The target is the transcription-repair coupling factor from Chitinophagaceae.

Target sequence: MELKNSFVHHVYFWLKNPESKEDLQKLVEGLQVLSVVKEIKAFHIGKPAPTNREVIDSSYAVSWLNVFETEEDERIYQSHPLHLKFIADYSMLWQKVIVYDSLQF

Starting binder sequence: QLISEAEFASRYDAIDSRINEIKRNILSITAEELQRLADELLEGVGRLRRRRLSEAQREAVDTLEMRIRILEMAAGRKEAGASAQEVLILFI

The two are predicted to dock like this:
Amino acid sequence: MELKNSFVHHVYFWLKNPESKEDLQKLVEGLQVLSVVKEIKAFHIGKPAPTNREVIDSSYAVSWLNVFETEEDERIYQSHPLHLKFIADYSMLWQKVIVYDSLQF
Amino acid sequence: QLISEAEFASRYDAIDSRINEIKRNILSITAEELQRLADELLEGVGRLRRRRLSEAQREAVDTLEMRIRILEMAAGRKEAGASAQEVLILFI
């Protein structure tokens, strides 16, 4: 089934301490709380899959995929108290982030 | 007395617009200037909080304050010598 009239917000996190299972668990728990934001139509919290072709970047710790119905819903999410609290409480865990925002053709 | 919707919207929009302007220029602002701007914005939030606000208005003001606290986190990272990337990752 095709996602129609959607805004996809996809975030990849790299941890400051990539060997810390405690830090990984904290980030995932923070994202689980964040996932209740009603504007999020669908989400996925993932780890690198066990695939290793040359085009695959598996160096990240966590993949955070979000689907919004509209760009405005993503803007509401950006200012949402739960999102701001997530940043405040968890941002010391990550060293690098890559964000891909995309619209349906 | 309860603040009018129009006065609240005007004051809220001024703070909101200023936060967004600072975010757009976050890398060019020094740590000291960013902290000074955050302090100024918190004073504006404080003036709004001293007004008689509805529950929805109080929640909106609380959200403005949280956004300003994230600007303070950015100022702290800049003061500590953080890279541009380390600052920008506060705004995901």

Every effect described here rests on a model's assessment of a predicted interface, so structures and outcomes alike are computed rather than measured.

## Mutant 1: I92P

The binder ends in a loop at I92, whose side chain rests against target F13, I87, W94 and V97 while its backbone hydrogen-bonds to target H9 and Q78. What does the swap I92P do?

Prediction: It is expected to enhance affinity greatly, and this mutant becomes the incumbent, the design on which further swaps are made. Proline keeps target F13, I87 and the Q78 bond but gives up the rest, and binder R77 and Q85 lose hydrogen bonds to the target's backbone. Since contacts are mostly lost, the benefit may come from proline's ring restraining the end of the chain.

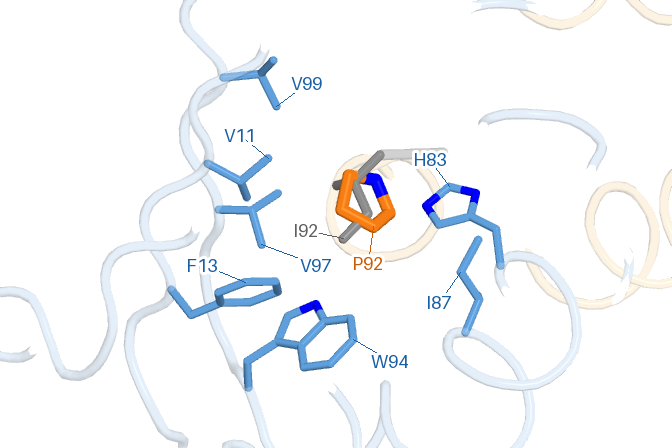
I92P, with the old side chain in gray, the new one in orange, and target residues including F13, I87 and W94 in blue. Throughout, dashed lines are the polar contacts of just the one model drawn; the text goes by what most predictions agree on, which may be fewer bonds.

## Mutant 2: R67K/P92S

Binder R67, in helix 3, lies against target S79 and L84, while P92 touches target F13 and I87. How does R67K/P92S fare, pairing another positive side chain with a small polar one?

Prediction: A large reduction in affinity is expected, so the incumbent stays. The binder can no longer be placed reliably on the target. Serine lacks proline's rigidity and nonpolar surface, which may matter, but either swap could be responsible.

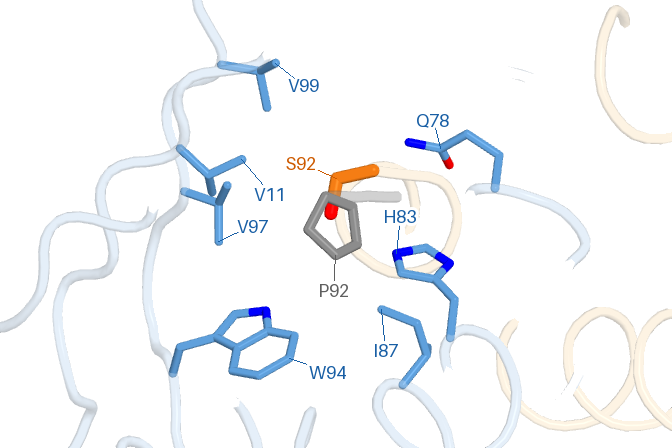
P92S, shown with target Q78, H83, I87 and W94.

## Mutant 3: Q85E

In helix 4, binder Q85 leans on target K96. What follows when Q85E puts a negative charge beside that lysine?

Prediction: Affinity is expected to stay about the same, and the swap is not kept. Glutamate preserves the contact and adds a salt bridge to target K96. The attraction may only repay the cost of drawing both charges away from water.

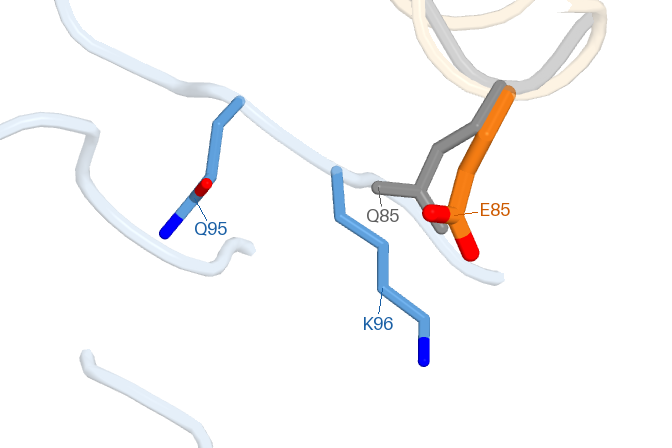
Q85E beside target Q95 and K96.

## Mutant 4: M66L/I89A

Binder M66, in helix 3, covers target P81, L84 and K85. Binder I89, in helix 4, meets target W94, Q95 and K96, with a backbone hydrogen bond to W94. What comes of shortening both with M66L/I89A?

Prediction: The pair is expected to enhance affinity and is carried forward. L66 touches only target L84, while A89 retains target K96 and the W94 bond. Binder R77 regains its hydrogen bond to the backbone of target S91. Less bulk may let the helices settle better, though the two contributions cannot be separated here.

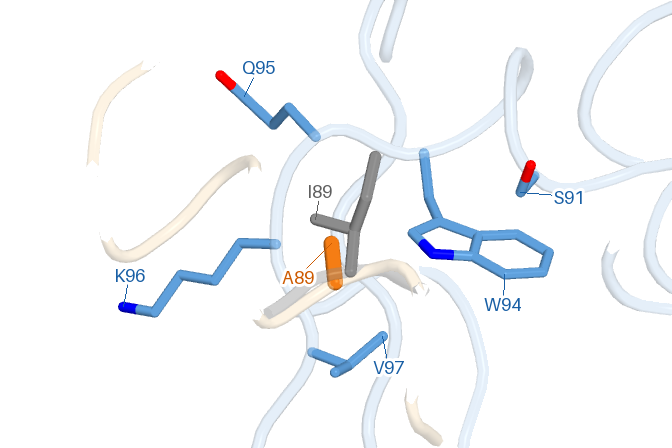
I89A, with target S91, W94, Q95 and K96.

## Mutant 5: P92Y

Binder P92 sits against target F13 and I87, with other hydrophobic residues nearby. How does this patch respond to an aromatic ring, introduced by P92Y?

Prediction: Tyrosine is expected to reduce affinity sharply, and proline stays. The new side chain additionally reaches target V11, F86, W94, V97 and V99, while binder A89 shifts from target K96 to V97. The wider contact perhaps fails to make up for a looser backbone or a nudged helix 4.

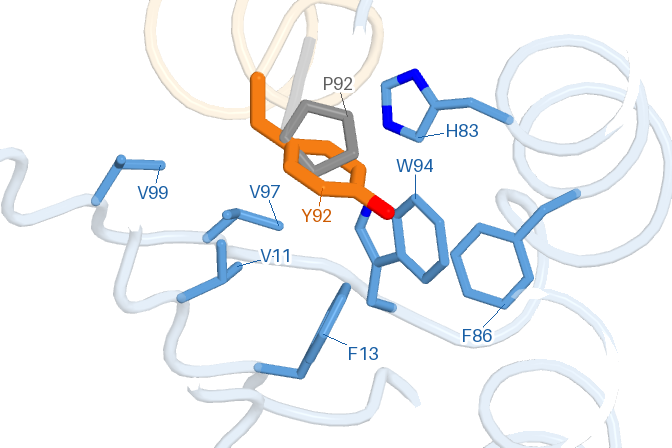
P92Y among target V11, F13, F86 and W94.

## Mutant 6: A89V/P92L

Binder A89 touches target K96 and bonds through its backbone to W94, and binder P92 still meets target F13 and I87. What if both become branched and hydrophobic, as in A89V/P92L?

Prediction: Much reduced affinity is expected, leaving the incumbent in place. Both new side chains contact target W94 and V97, but position 89 loses its backbone bond. Binder Q85 trades target K96 for a hydrogen bond to the V97 backbone. Together these changes suggest that the added bulk reseats helix 4.

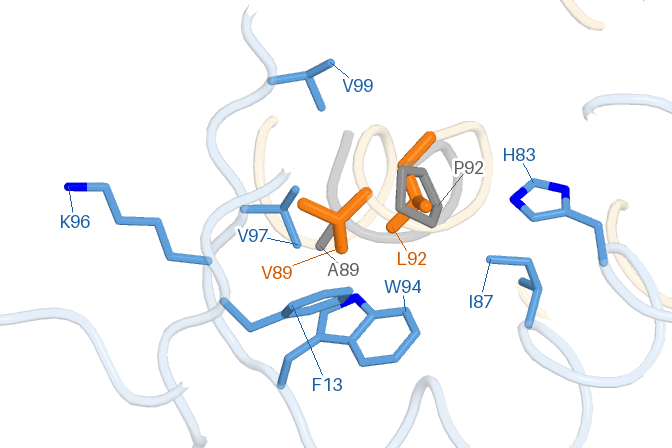
A89V/P92L, with target F13, I87, W94, K96 and V97.

## Mutant 7: Q85E

Binder Q85 still rests on target K96, now in a design carrying L66 and A89. What does Q85E do in this setting?

Prediction: Again no appreciable change in affinity is expected, and glutamine remains. The salt bridge to target K96 forms as before, so in both settings a plausible charge pair brings no evident benefit.

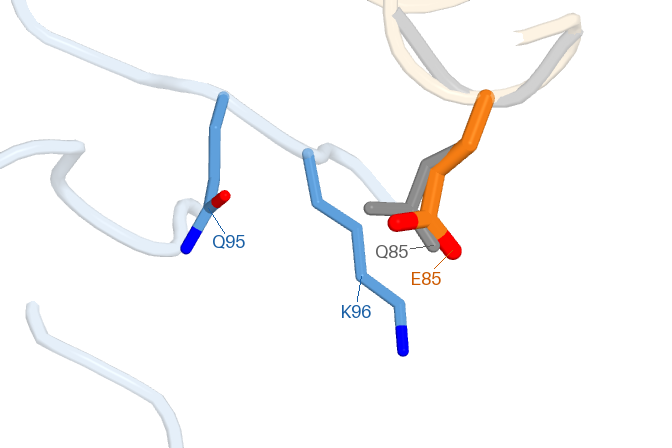
Q85E and the neighboring target residues Q95 and K96.

## Mutant 8: P92L

Besides touching target F13 and I87, binder P92 makes a backbone hydrogen bond to target Q78. What is the effect of P92L alone?

Prediction: This swap is expected to reduce affinity and is dropped. Leucine keeps those contacts and adds target V11, W94 and a backbone bond to H83, so lost rigidity is again a plausible cost. The setback is smaller than with A89V/P92L, suggesting that valine carries its own penalty.

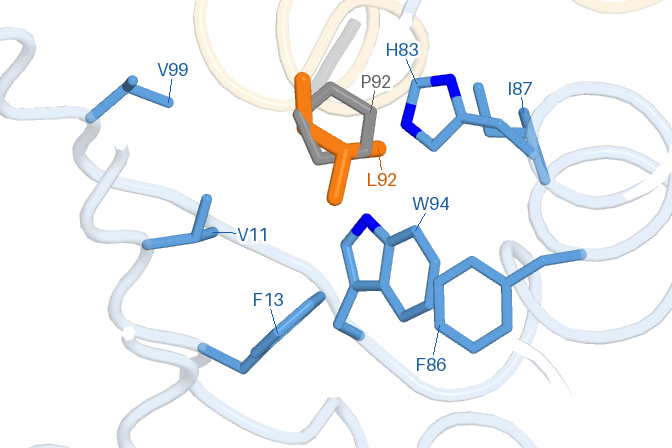
P92L near target V11, F13, H83 and W94.

## Mutant 9: F91E

Binder F91, in the terminal loop, only grazes target V99. Does exchanging its ring for a charge, F91E, make a difference?

Prediction: Glutamate is expected to reduce affinity, so F91 is retained. It too just brushes target V99, and binder P92 picks up target W94. These contacts do not explain the loss.

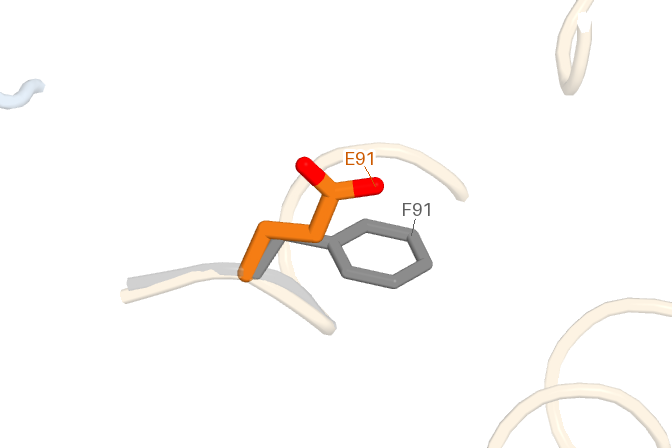
F91E, with no target residue near enough to be drawn.

## Mutant 10: L66M/E86Q

Binder L66 contacts target L84, while binder E86, in helix 4, scarcely reaches target Q95. What happens when L66M/E86Q restores the methionine and removes a charge?

Prediction: Expected affinity is essentially unchanged, and the incumbent stands. M66 adds target K85, and Q86 remains peripheral. Unless the swaps cancel, position 66 accepts either side chain, which hints that I89A matters more in the earlier M66L/I89A pair.

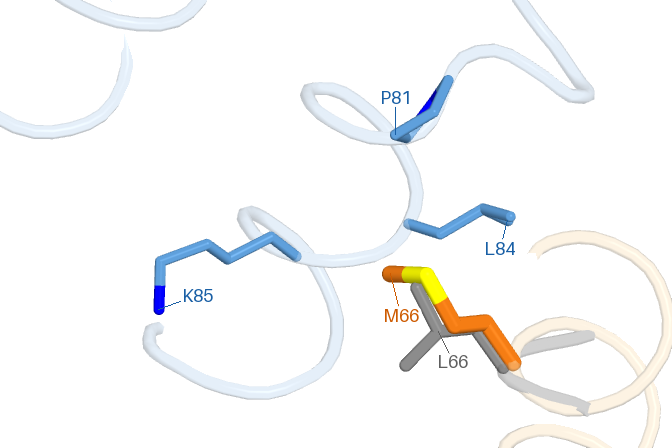
L66M facing target P81, L84 and K85.

## Mutant 11: R67A/L88K

Binder R67 lies against target L84, and binder L88, in helix 4, has only glancing contact with target V97. R67A/L88K takes a positive charge off one helix and puts one on the other. Where does that leave affinity?

Prediction: Together the swaps are expected to enhance it, giving a new incumbent. A67 still touches target L84, and K88 stays marginal. Binder T63 now meets target P81, while A89 loses target K96 and P92 loses target F13. Trimming the arginine might let helix 3 settle, or lysine might suit a position outside the main interface; neither swap is tested alone.

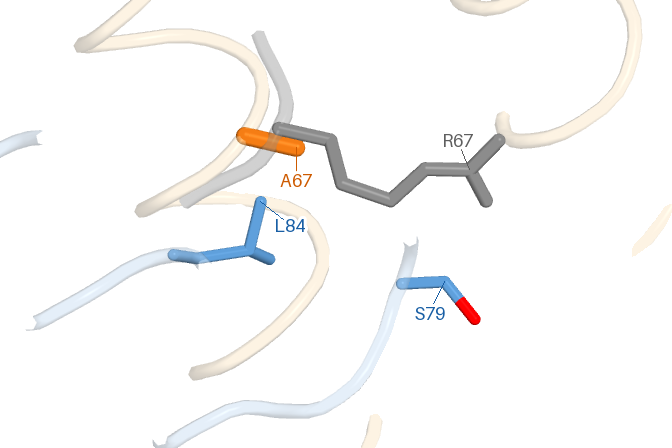
R67A next to target S79 and L84.

## Mutant 12: R77K/P92I

Binder R77, in helix 3, hydrogen-bonds to the backbone of target S91, close to the like charge of target K16. Binder P92 touches target I87 and bonds to Q78. How does R77K/P92I compare?

Prediction: The combination is expected to reduce affinity and is set aside. K77 loses the hydrogen bond while staying near target K16. I92 adds target F13, F86, W94, V97 and a backbone bond to H9. The result fits the earlier preference for proline, though losing arginine's bond may contribute.

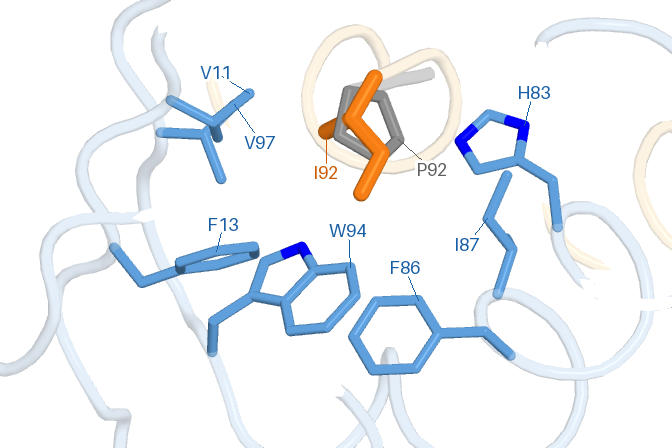
P92I amid target F13, F86, I87, W94 and V97.

## Mutant 13: T63Y

Binder T63, in helix 3, rests on target P81. What does the larger, aromatic side chain of T63Y bring?

Prediction: A steep reduction in affinity is expected, and threonine stays. Tyrosine touches the same target proline and finds no new partner. The ring may be too bulky here, but the contacts alone do not show why.

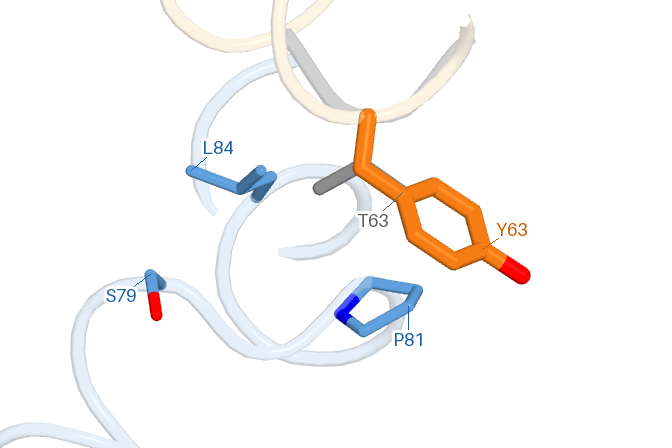
T63Y, with target S79, P81 and L84.

## Mutant 14: L66F/I70W

Binder L66 and I70, a turn apart in helix 3, face a target helix, the first touching its L84 and K85 and the second its L84 and I87. What results from making both aromatic with L66F/I70W?

Prediction: These swaps are expected to reduce affinity severely, and neither is adopted. No dependable bound arrangement emerges. The rings probably crowd the space between the helices, though one alone might account for it.

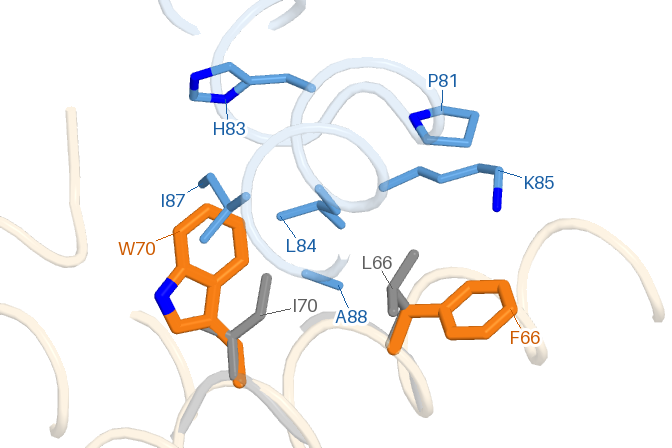
L66F/I70W laid onto the earlier design's pose, with target P81, L84, K85 and I87.

## Mutant 15: A67Y/I70M

Binder A67 and I70 share target L84, and I70 also meets target I87. How do a ring and a flexible chain, A67Y/I70M, serve at these positions?

Prediction: Affinity is expected to be greatly reduced, so the incumbent holds. The binder's placement is too uncertain to read contacts from. Crowding by tyrosine and loss of isoleucine's branched shape are both possible causes.

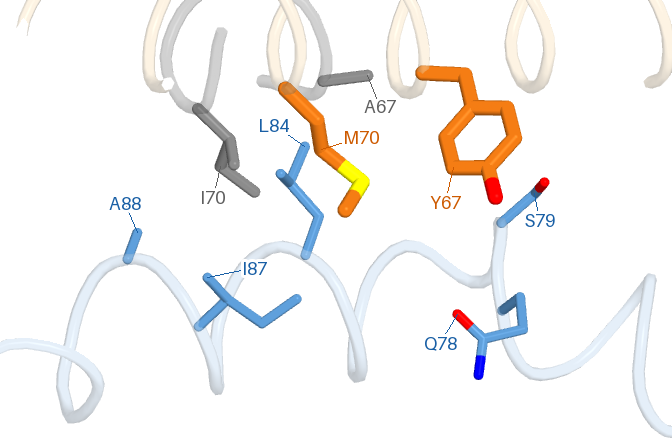
A67Y/I70M, with target S79, L84, I87 and A88.

## Mutant 16: A89V

Binder A89 now engages the target only through its backbone hydrogen bond to W94. What do the two extra methyl groups of A89V do?

Prediction: They are expected to reduce affinity strongly, and alanine is kept. Valine preserves the bond and contacts target W94, K96 and V97, so a broken bond cannot be the explanation. A branched side chain may fit poorly this close to the target, and valine also favors a helix less than alanine does. Both ideas would apply to the original isoleucine too.

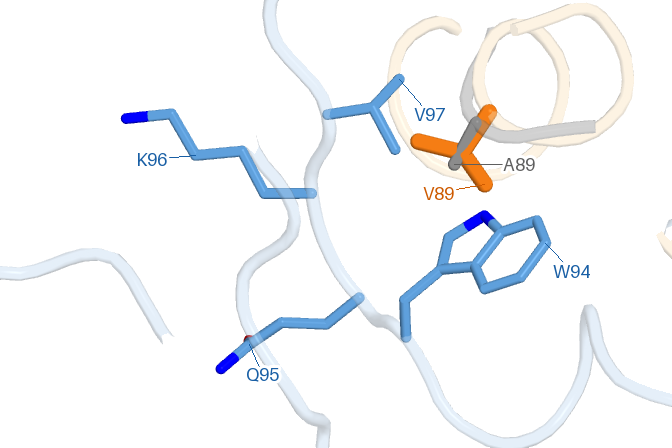
A89V alongside target W94, Q95, K96 and V97.

## What the target asks of a binder

The best design overall is mutant 11, which carries M66L/R67A/L88K/I89A/I92P and is expected to have far higher affinity than the start. Its interface is predicted with confidence.

Final binder sequence: QLISEAEFASRYDAIDSRINEIKRNILSITAEELQRLADELLEGVGRLRRRRLSEAQREAVDTLELAIRILEMAAGRKEAGASAQEVKALFP

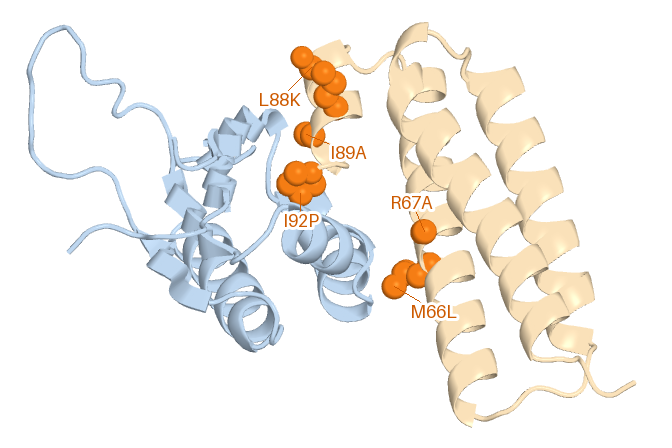
The whole final complex, with the target in pale blue, the binder in pale orange, and side chains that differ from the start as orange spheres.

Along binder helix 3, the predictions favor nonaromatic, mostly nonpolar side chains against the target helix bearing P81, L84, K85, I87 and A88. Binder T63, L66, A67 and I70 form this face, together with M73, which is never varied. Methionine also appears acceptable at 66, whereas every mutant that puts an aromatic ring on this face fares far worse. Binder R77 supplies a hydrogen bond to the backbone of target S91 that lysine does not reproduce in the one mutant carrying it.

Toward the binder's C-terminus, the predictions favor alanine at 89 and proline at 92, with backbone hydrogen bonds to target W94 and Q78 respectively. They also prefer phenylalanine to glutamate at binder 91, and are indifferent to a salt bridge from binder 85 to target K96. They disfavor valine at 89 and large hydrophobic residues at 92, even though these touch more of the target. As modelled, this surface is best served by compact side chains and a restrained chain end.